# Fitting a helical minibinder to a bacterial S1 motif protein

The surface this binder covers is a mixture of short strands and loops, rich in acidic side chains, with a few hydrophobic patches and an exposed arginine. It belongs to a bacterial S1 motif domain-containing protein, and our sequence may be just one domain of it.

Target: MIELGRINVLKIRTIDENGAWFESDQVRILLPAREVPAAATPGAELAVFVYLNSEGLPVATLKHPKAQVGEFALLQVSQVTKHGAFLDWGLDKELLVPYSEQPERMRAGRKYLVKVCLDDRSRVVATARVDKCLDEAPADLQIGDEVDALLWDFTDLGVKVIINDLFSGLLYRDEIRGGMKRGQRLKAYVRNIRDDGKVDVTLRRGGAQGAREDRDILLEALTRQGFLPLHDQSSPQDIRQSLGMSKKAFKKAVGGLYKEGLVELAAEGVRLKEPPRRVPGA

The starting binder has 69 residues and two helices, and meets the target mainly through the first: MKSLSELLRELLAALRRLSGARRYRFRRIFYRAKDAFVRALQSGTPEARERARRRLDRARRRMEEAERR

A model of the two together, with the target as the first chain:
Amino acid sequence: MIELGRINVLKIRTIDENGAWFESDQVRILLPAREVPAAATPGAELAVFVYLNSEGLPVATLKHPKAQVGEFALLQVSQVTKHGAFLDWGLDKELLVPYSEQPERMRAGRKYLVKVCLDDRSRVVATARVDKCLDEAPADLQIGDEVDALLWDFTDLGVKVIINDLFSGLLYRDEIRGGMKRGQRLKAYVRNIRDDGKVDVTLRRGGAQGAREDRDILLEALTRQGFLPLHDQSSPQDIRQSLGMSKKAFKKAVGGLYKEGLVELAAEGVRLKEPPRRVPGA
Amino acid sequence: MKSLSELLRELLAALRRLSGARRYRFRRIFYRAKDAFVRALQSGTPEARERARRRLDRARRRMEEAERR
């Protein structure tokens, strides 16, 4: 079963002067001779990107594009022609965005968020009509679920994100940190699912697991530095910038480590209390 | 004994038999496991390949459990 516009793991059937031939679903697929590894033999399995060439024939490449069919990516325009914009997605063959798929005309050298897809003839193309590519959140999505969040659009409320390359969500402004950029992918967690189907996400895992991660982050930082100049009166911004957690989470983690006897509280910050003594086997 | 390409073909076929929210959930699990294994094939140690294969096997078992429901 061949996935056009995606990476497939295929077994070499034969190798000839034209290259390595794969066969799947009664379709023959060519990896051009210039790409065939010297050690390749029939029976070897290769991870290859499969697409239709200009003649409508399936071909393979060992090169992996920056995005596959069904995925969003921020891609740079290489050139603009009478047919549309051609994007650099990491292959020799450039990725076409037809003019009908451009909300506004693309300009060479600029980057645009696009979704890679198949057209009516199963050729790999892209669309910049991102909002039209989004589905409703899956019915079985649950609060606490881990998701991939692609940073799409920075707004007054926060960052609009594309979740799992499927549907949109919101990362609230108070979780935005320096260095976050459009097109970046982050691990996130479902925070809330609204009645209208909109999804809010957070960068922090909730519940006991999230609390344990915060504790481990704080303990690791203290183990490396011995002391952190962060305390109950530190600004939320300072805590978030240093540790990547909220002030509430910081207070909870500090309290936990204090209860365990691992840290001491000073007016100027938190200090590792007497480094752990040498233990057998440690 | 199944080859990696056969295992992935079976997993993809199983994924396509799922519908609605199950398909979307397991699609993500499948492609994350597949991508990890592809990376291990290209540049990983034998240990990395084995870890990635175990991840694929876990994904398969989770999909089989979901089909029974």
């Amino acid at each position: 079963m061949i996935e056009l516009g995606r990476i497939n793991v295929l077994k070499i059937r034969t190798i000839d002067e034209n290259g390595a031939w794969f066969e799947s679903d009664q379709v023959r697929i060519l990896l051009p001779a210039r790409e065939v590894p010297a050690a390749a033999t029939p029976g070897a399995e290769l991870a290859v990107f499969v697409y239709l060439n200009s003649e409508g024939l399936p071909v393979a490449t060992l090169k992996h594009p920056k995005a596959q069919v069904g995925e969003f990516a921020l891609l740079q325009v290489s050139q603009v022609t009478k047919h549309g914009a051609f994007l650099d997605w990491g292959l020799d063959k450039e990725l076409l965005v037809p003019y009908s798929e451009q909300p506004e005309r693309m300009r060479a050298g600029r980057k645009y968020l696009v979704k890679v897809c198949l057209d009516d003839r199963s050729r790999v193309v892209a669309t910049a009509r991102v909002d039209k590519c989004l589905d409703e959140a899956p019915a079985d999505l649950q609060i606490g679920d881990e998701v991939d969040a692609l940073l799409w659009d920075f707004t007054d409320l926060g960052v609009k994100v594309i979740i799992n390359d499927l549907f949109s969500g919101l990362l609230y402004r108070d979780e935005i940190r320096g260095g976050m950029k459009r097109g970046q992918r982050l691990k996130a967690y479902v925070r809330n699912i609204r009645d209208d189907g909109k999804v809010d996400v957070t960068l922090r895992r909730g519940g006991a697991q999230g609390a344990r991660e915060d504790r481990d982050i704080l303990l690791e930082a203290l183990t490396r530095q011995g002391f952190l100049p962060l305390h109950d009166q530190s600004s939320p911004q300072d805590i978030r910038q240093s540790l990547g957690m909220s002030k509430k989470a910081f207070k909870k983690a500090v309290g936990g480590l204090y209860k365990e006897g691992l840290v001491e509280l000073a007016a100027e910050g938190v200090r590792l209390k007497e480094p752990p003594r040498r233990v057998p086997g440690a | 004994m199944k080859s990696l390409s056969e295992l992935l073909r079976e997993l993809l076929a199983a994924l396509r038999r799922l519908s609605g929210a199950r398909r979307y959930r397991f699609r993500r699990i499948f492609y994350r496991a597949k991508d990890a294994f592809v990376r291990a094939l290209q540049s990983g140690t034998p240990e990395a390949r084995e870890r990635a294969r175990r991840r694929l096997d876990r994904a398969r078992r989770r999909m089989e459990e979901a089909e029974r429901r």

All structures and binding effects here are computed rather than measured, so they may be mistaken. Each variant is built on the best design so far and compared with it.

## The middle of the first helix and the patch around target Val9

We begin with R28F and Y31F. Binder Arg28 lies against target Val147 and Asn164, hydrogen bonding to the latter. Binder Tyr31 rests on target Glu3 and Arg6 and hydrogen bonds to Glu3.

Predicted binding goes down sharply, and the starting design stays. The binder can no longer be placed reliably, so there are no new contacts to read. Phenylalanine cannot supply either side-chain hydrogen bond, but we cannot tell whether that matters or which edit is responsible.

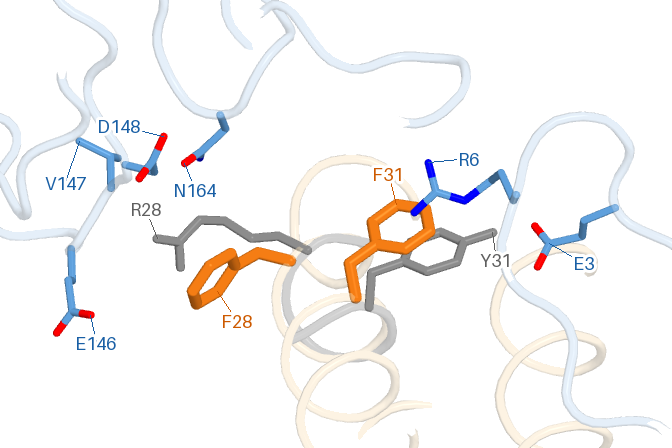
R28F and Y31F, overlaid on the earlier design's pose near target Glu3, Arg6, Val147 and Asn164, with old side chains gray, new ones orange and target residues blue. These views use one predicted model apiece and draw its polar contacts as dashes; only those that persist from model to model count as bonds in the text.

Next come F37Y in the first helix and R53K in the second. Neither old residue touches the target consistently.

This variant gives a predicted affinity gain, and both edits are carried forward. Tyr37 lies on target Val9 and Glu45 and hydrogen bonds to Glu45, while Lys53 forms a salt bridge with that same glutamate. The binder shifts: its Ser3 and Ser5 lose their hydrogen bonds to Glu45, and its Arg27 pairs with target Glu3. A hydroxyl and a positive charge probably serve Glu45 better than the serines did, though the edits share the credit.

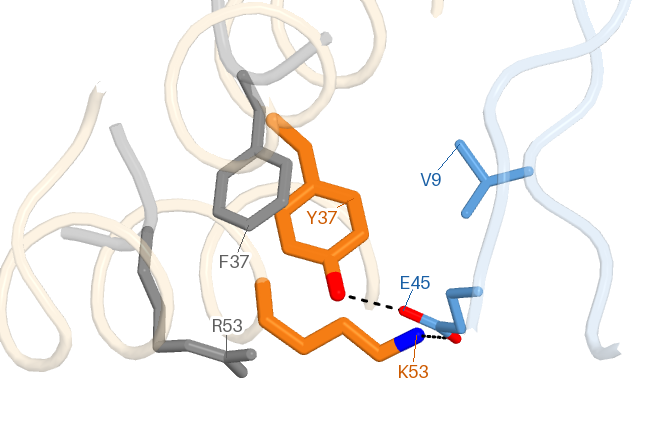
F37Y and R53K beside target Val9 and Glu45.

Now consider F30W and Y31W. Binder Phe30 only grazes target Glu3, while Tyr31 hydrogen bonds to Glu3 and leans on target Arg6.

Judged against the best design so far, the pair confers greatly diminished predicted binding and is dropped. No dependable bound arrangement emerges. Neighbouring tryptophans may be too bulky here, but we have no contacts to confirm it.

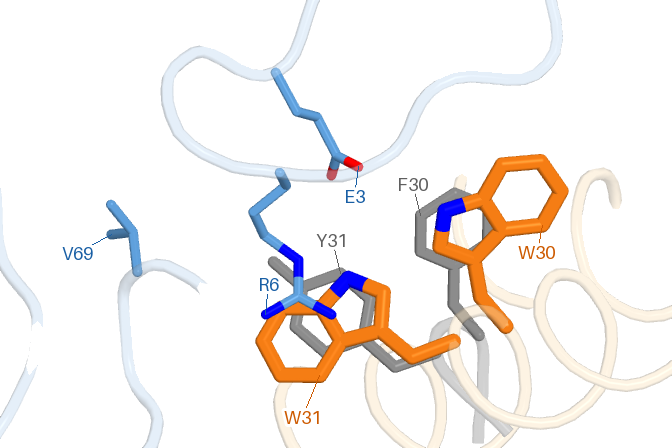
F30W and Y31W near target Glu3, Arg6 and Val69.

L56Y changes a second-helix leucine that has no lasting contact with the target.

Modelled against the target, the variant shows a gain in affinity, and we keep it. Tyr56 just reaches target Val9. Elsewhere, binder Tyr31 settles against target Glu3, and binder Met63 against target Met1. The new ring's own contact is so light that the benefit may come from a small adjustment of the whole fit.

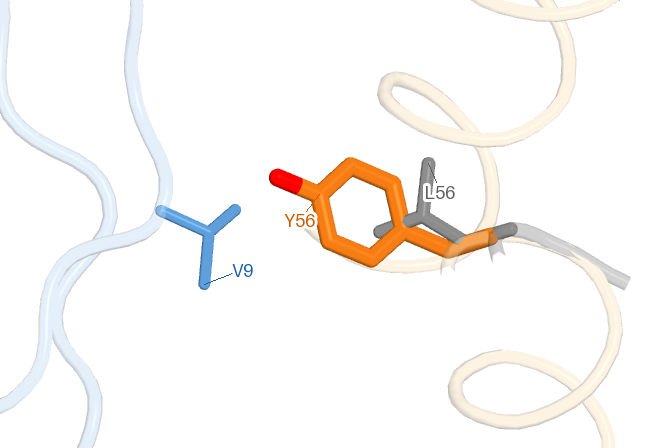
L56Y beside target Val9.

## Around target Glu3 and Arg6

K34Q alters a busy residue. Binder Lys34 forms a salt bridge with target Glu3, lies against target Ile7 and hydrogen bonds to its backbone. It also sits near the like charge of target Arg6.

Predicted binding stays put, so Lys34 remains. Gln34 preserves the backbone hydrogen bond. Binder Tyr31 trades its contacts with Glu3 for a hydrogen bond to Arg6, and binder Tyr24 leaves target Pro138. Removing the charge probably sacrifices an attraction and relieves a repulsion in similar measure.

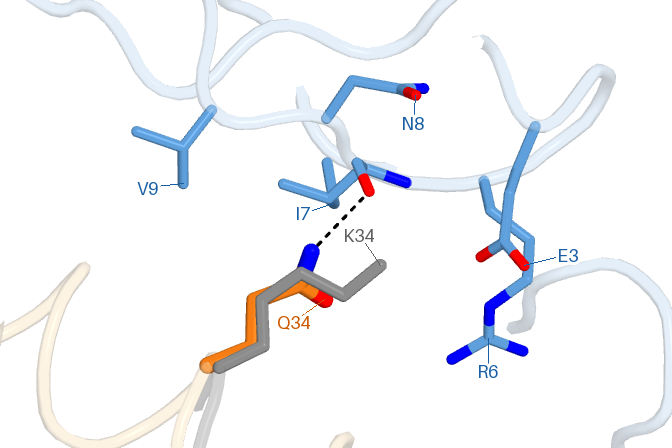
K34Q among target Glu3, Arg6, Ile7, Asn8 and Val9.

The next variant combines G20K and F30Y. Binder Gly20 makes no steady contact, and Phe30 only brushes target Glu3.

The prediction is an affinity gain, and both edits join the design. Lys20 forms a salt bridge with target Asp135, and binder Tyr24 now hydrogen bonds to that aspartate while losing contact with target Pro138. Tyr30 rests on Glu3 and hydrogen bonds to it, taking over from Tyr31. Each edit gives a carboxylate a suitable partner, which plausibly explains the gain, but neither is tested alone.

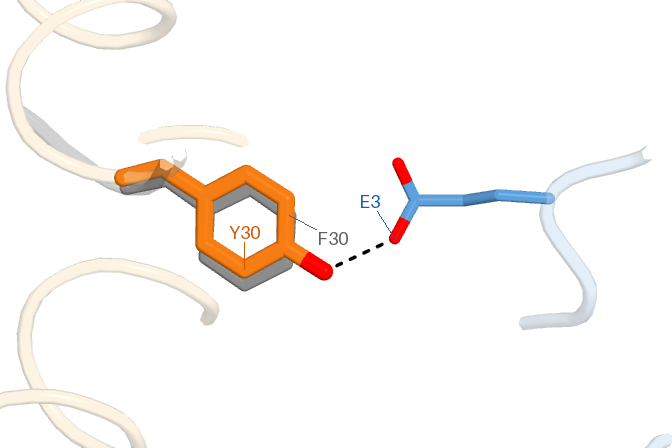
F30Y beside target Glu3.

Y31S and K34M follow. Binder Tyr31 now leans only on target Arg6, while Lys34 still engages target Glu3 and Ile7.

Compared with the best design so far, predicted binding is much weaker, and the pair is discarded. Ser31 hardly reaches Arg6. Met34 lies against target Ile7 and Val9 but makes neither the salt bridge nor the backbone hydrogen bond. Binder Tyr30 loses Glu3, and binder Arg27 pairs with it at the price of sitting near Arg6. Since glutamine was tolerated at 34, the lost charge alone is an unlikely cause. The missing ring and backbone bond are better suspects.

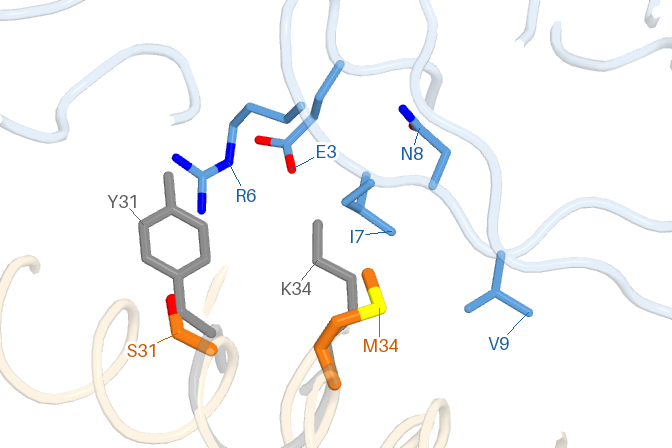
Y31S and K34M among target Glu3, Arg6, Ile7, Asn8 and Val9.

## From the target's Ala139 loop across to Val9 and Asn164

Take L18A with R22Q. Binder Leu18 rests on target Ala139, and Arg22 has no regular partner on the target.

Computed affinity shows essentially no change, and neither edit is kept. Neither Ala18 nor Gln22 holds a contact, which suggests that the leucine's contact contributes little.

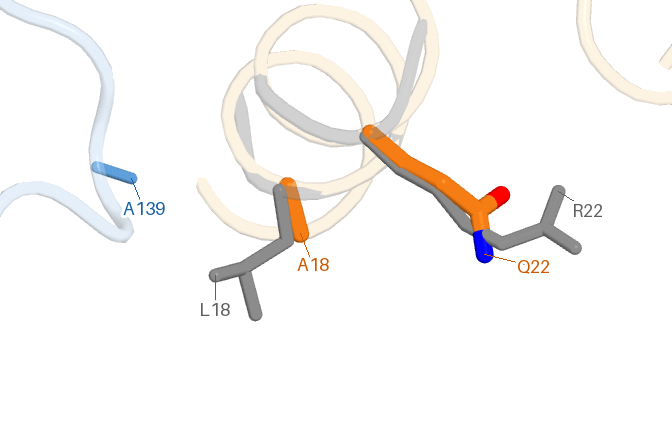
L18A and R22Q near target Ala139.

S5G comes with Y56L, which restores the original leucine. Binder Ser5 no longer touches the target consistently, while Tyr56 now sits against target Val9.

Predicted binding holds about level, so Ser5 and Tyr56 stay. Neither new residue engages the target. The contacts do not explain why adding Tyr56 helped earlier while removing it now costs little. The intervening edits or S5G may mask its effect, so we should not call it essential.

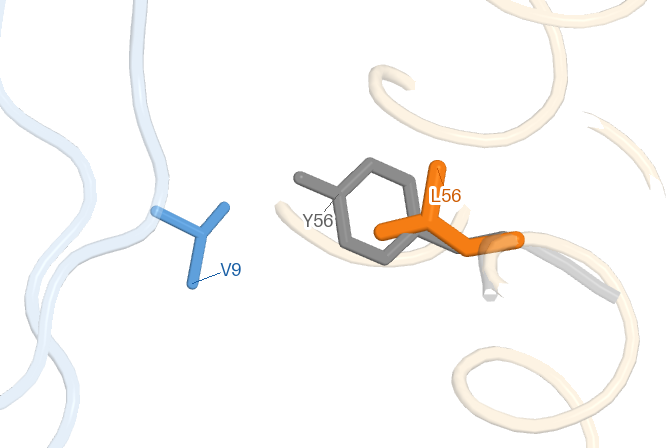
Y56L beside target Val9.

Then we have R25K and E64Q. Binder Arg25 forms a salt bridge with target Asp140, and Glu64, on the second helix, skims target Met1.

The variant comes out at predicted parity and is set aside. The shorter Lys25 only just meets Asp140, and Gln64 skims Met1 as before. This salt bridge seems to add little, perhaps because water competes for exposed charges.

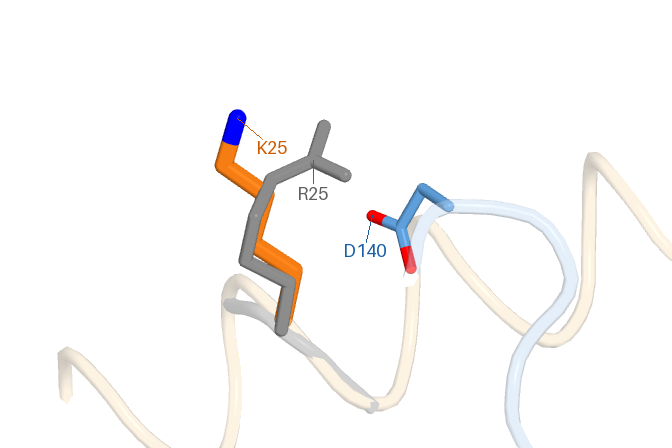
R25K beside target Asp140.

R28H is paired with E64I. Binder Arg28 lies against target Asn164 and hydrogen bonds to it, while Glu64 has only its faint contact with target Met1.

Against the best design so far, these edits confer no appreciable change in predicted binding and are not adopted. His28 stays against Asn164 without the hydrogen bond, and Ile64 loses touch with the target. That bond appears dispensable, which turns suspicion for the first variant toward Y31F, although phenylalanine at 28 could have its own cost.

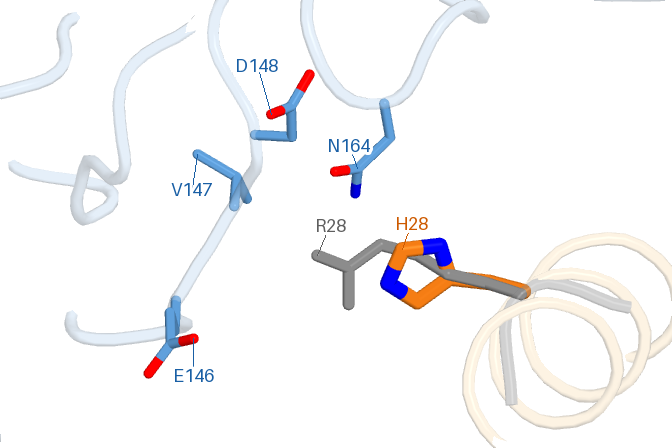
R28H near target Glu146, Val147, Asp148 and Asn164.

## The aromatic face of the first helix and its flanks

Y30R and Y31R replace adjacent rings with positive charges. Binder Tyr30 contacts and hydrogen bonds to target Glu3, and Tyr31 lies on target Arg6.

The modelled result is a loss in affinity, so the tyrosines remain. Arg30 forms a salt bridge with Glu3 but comes close to Arg6. Arg31 instead contacts target Glu71 and pairs with target Asp165, and binder Leu41 meets target Val9. The new salt bridges apparently cannot repay the repulsion and the lost ring contacts. A tyrosine can lie against an arginine without bringing a like charge.

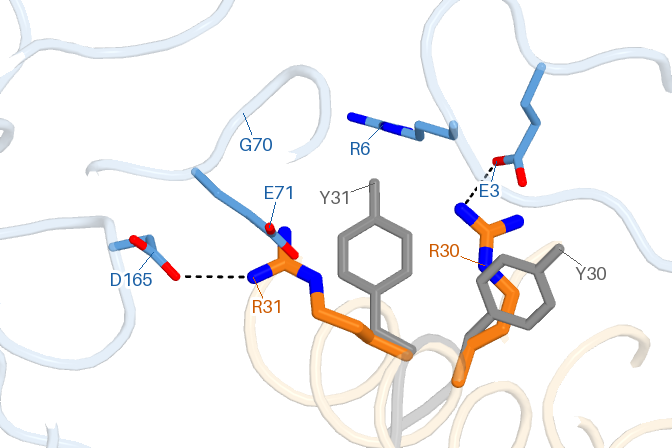
Y30R and Y31R among target Glu3, Arg6, Gly70, Glu71 and Asp165.

In the variant with R17G and E64M, both old residues are marginal. Binder Arg17 grazes target Glu136 and Ala139, and Glu64 grazes target Met1.

Predicted binding barely moves, and the design is unchanged. Gly17 retains a faint contact with Ala139, while Met64 has no steady one. Neither position seems to bear much load.

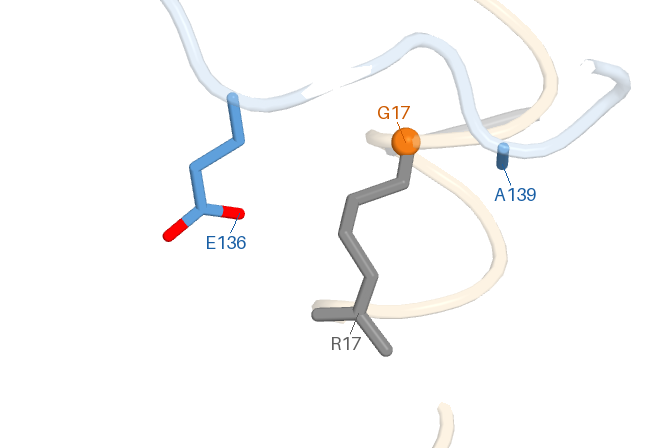
R17G near target Glu136 and Ala139.

Consider also Y24I with Q42I. Binder Tyr24 hydrogen bonds to target Asp135 and rests on target Leu166, while Gln42 lightly touches target His64.

Predicted affinity is roughly equal, and the edits are not retained. Ile24 keeps the Leu166 contact without the hydrogen bond, and Ile42 loses contact. Binder Leu41 gains target Val9, while binder Lys34 no longer lies against target Ile7. Hydrophobic contact may be enough at position 24.

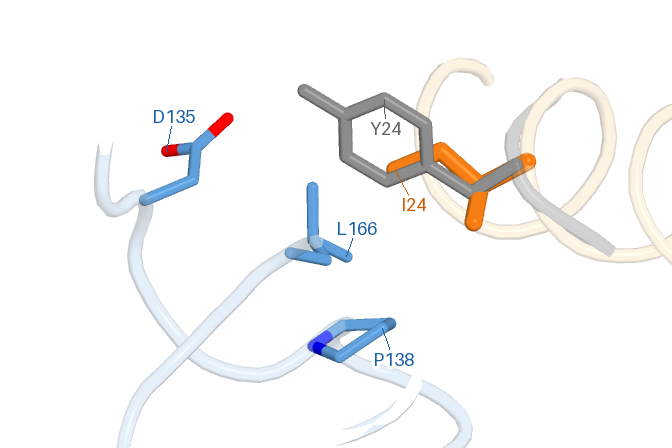
Y24I near target Asp135, Pro138 and Leu166.

## What this target wants from a binder

The best design overall carries G20K, F30Y, F37Y, R53K and L56Y. It is predicted to bind far better than the start, with a confidently modelled interface.

Final design: MKSLSELLRELLAALRRLSKARRYRFRRIYYRAKDAYVRALQSGTPEARERAKRRYDRARRRMEEAERR

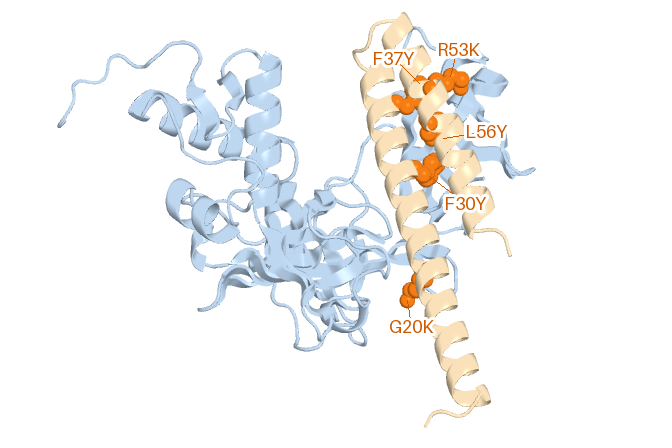
The whole final complex, with the target pale blue, the binder pale orange and the side chains that differ from the start as orange spheres.

The predictions favor hydroxyls and positive charges aimed at the target's carboxylates: binder Tyr37 and Lys53 at Glu45, Tyr30 at Glu3, and Lys20 at Asp135. These arrived in pairs, so their individual worth is uncertain. They also favor keeping binder Tyr31 against target Arg6. Every variant that replaces it fares worse, though each carries another edit too.

Binder position 34 seems to suit a donor that reaches the backbone of target Ile7, either lysine or glutamine. Position 24 accepts tyrosine or isoleucine against target Leu166, and Tyr56 near target Val9 is helpful but perhaps optional. Binder positions 5, 17, 18, 22, 25, 42 and 64 tolerate the substitutions tried, and 28 accepts histidine.

The computed results argue against paired tryptophans or arginines at binder positions 30 and 31, and against removing the ring at 31 together with the donor at 34. Although this surface is acidic, positive charge appears to pay best where it reaches a carboxylate and stays clear of target Arg6.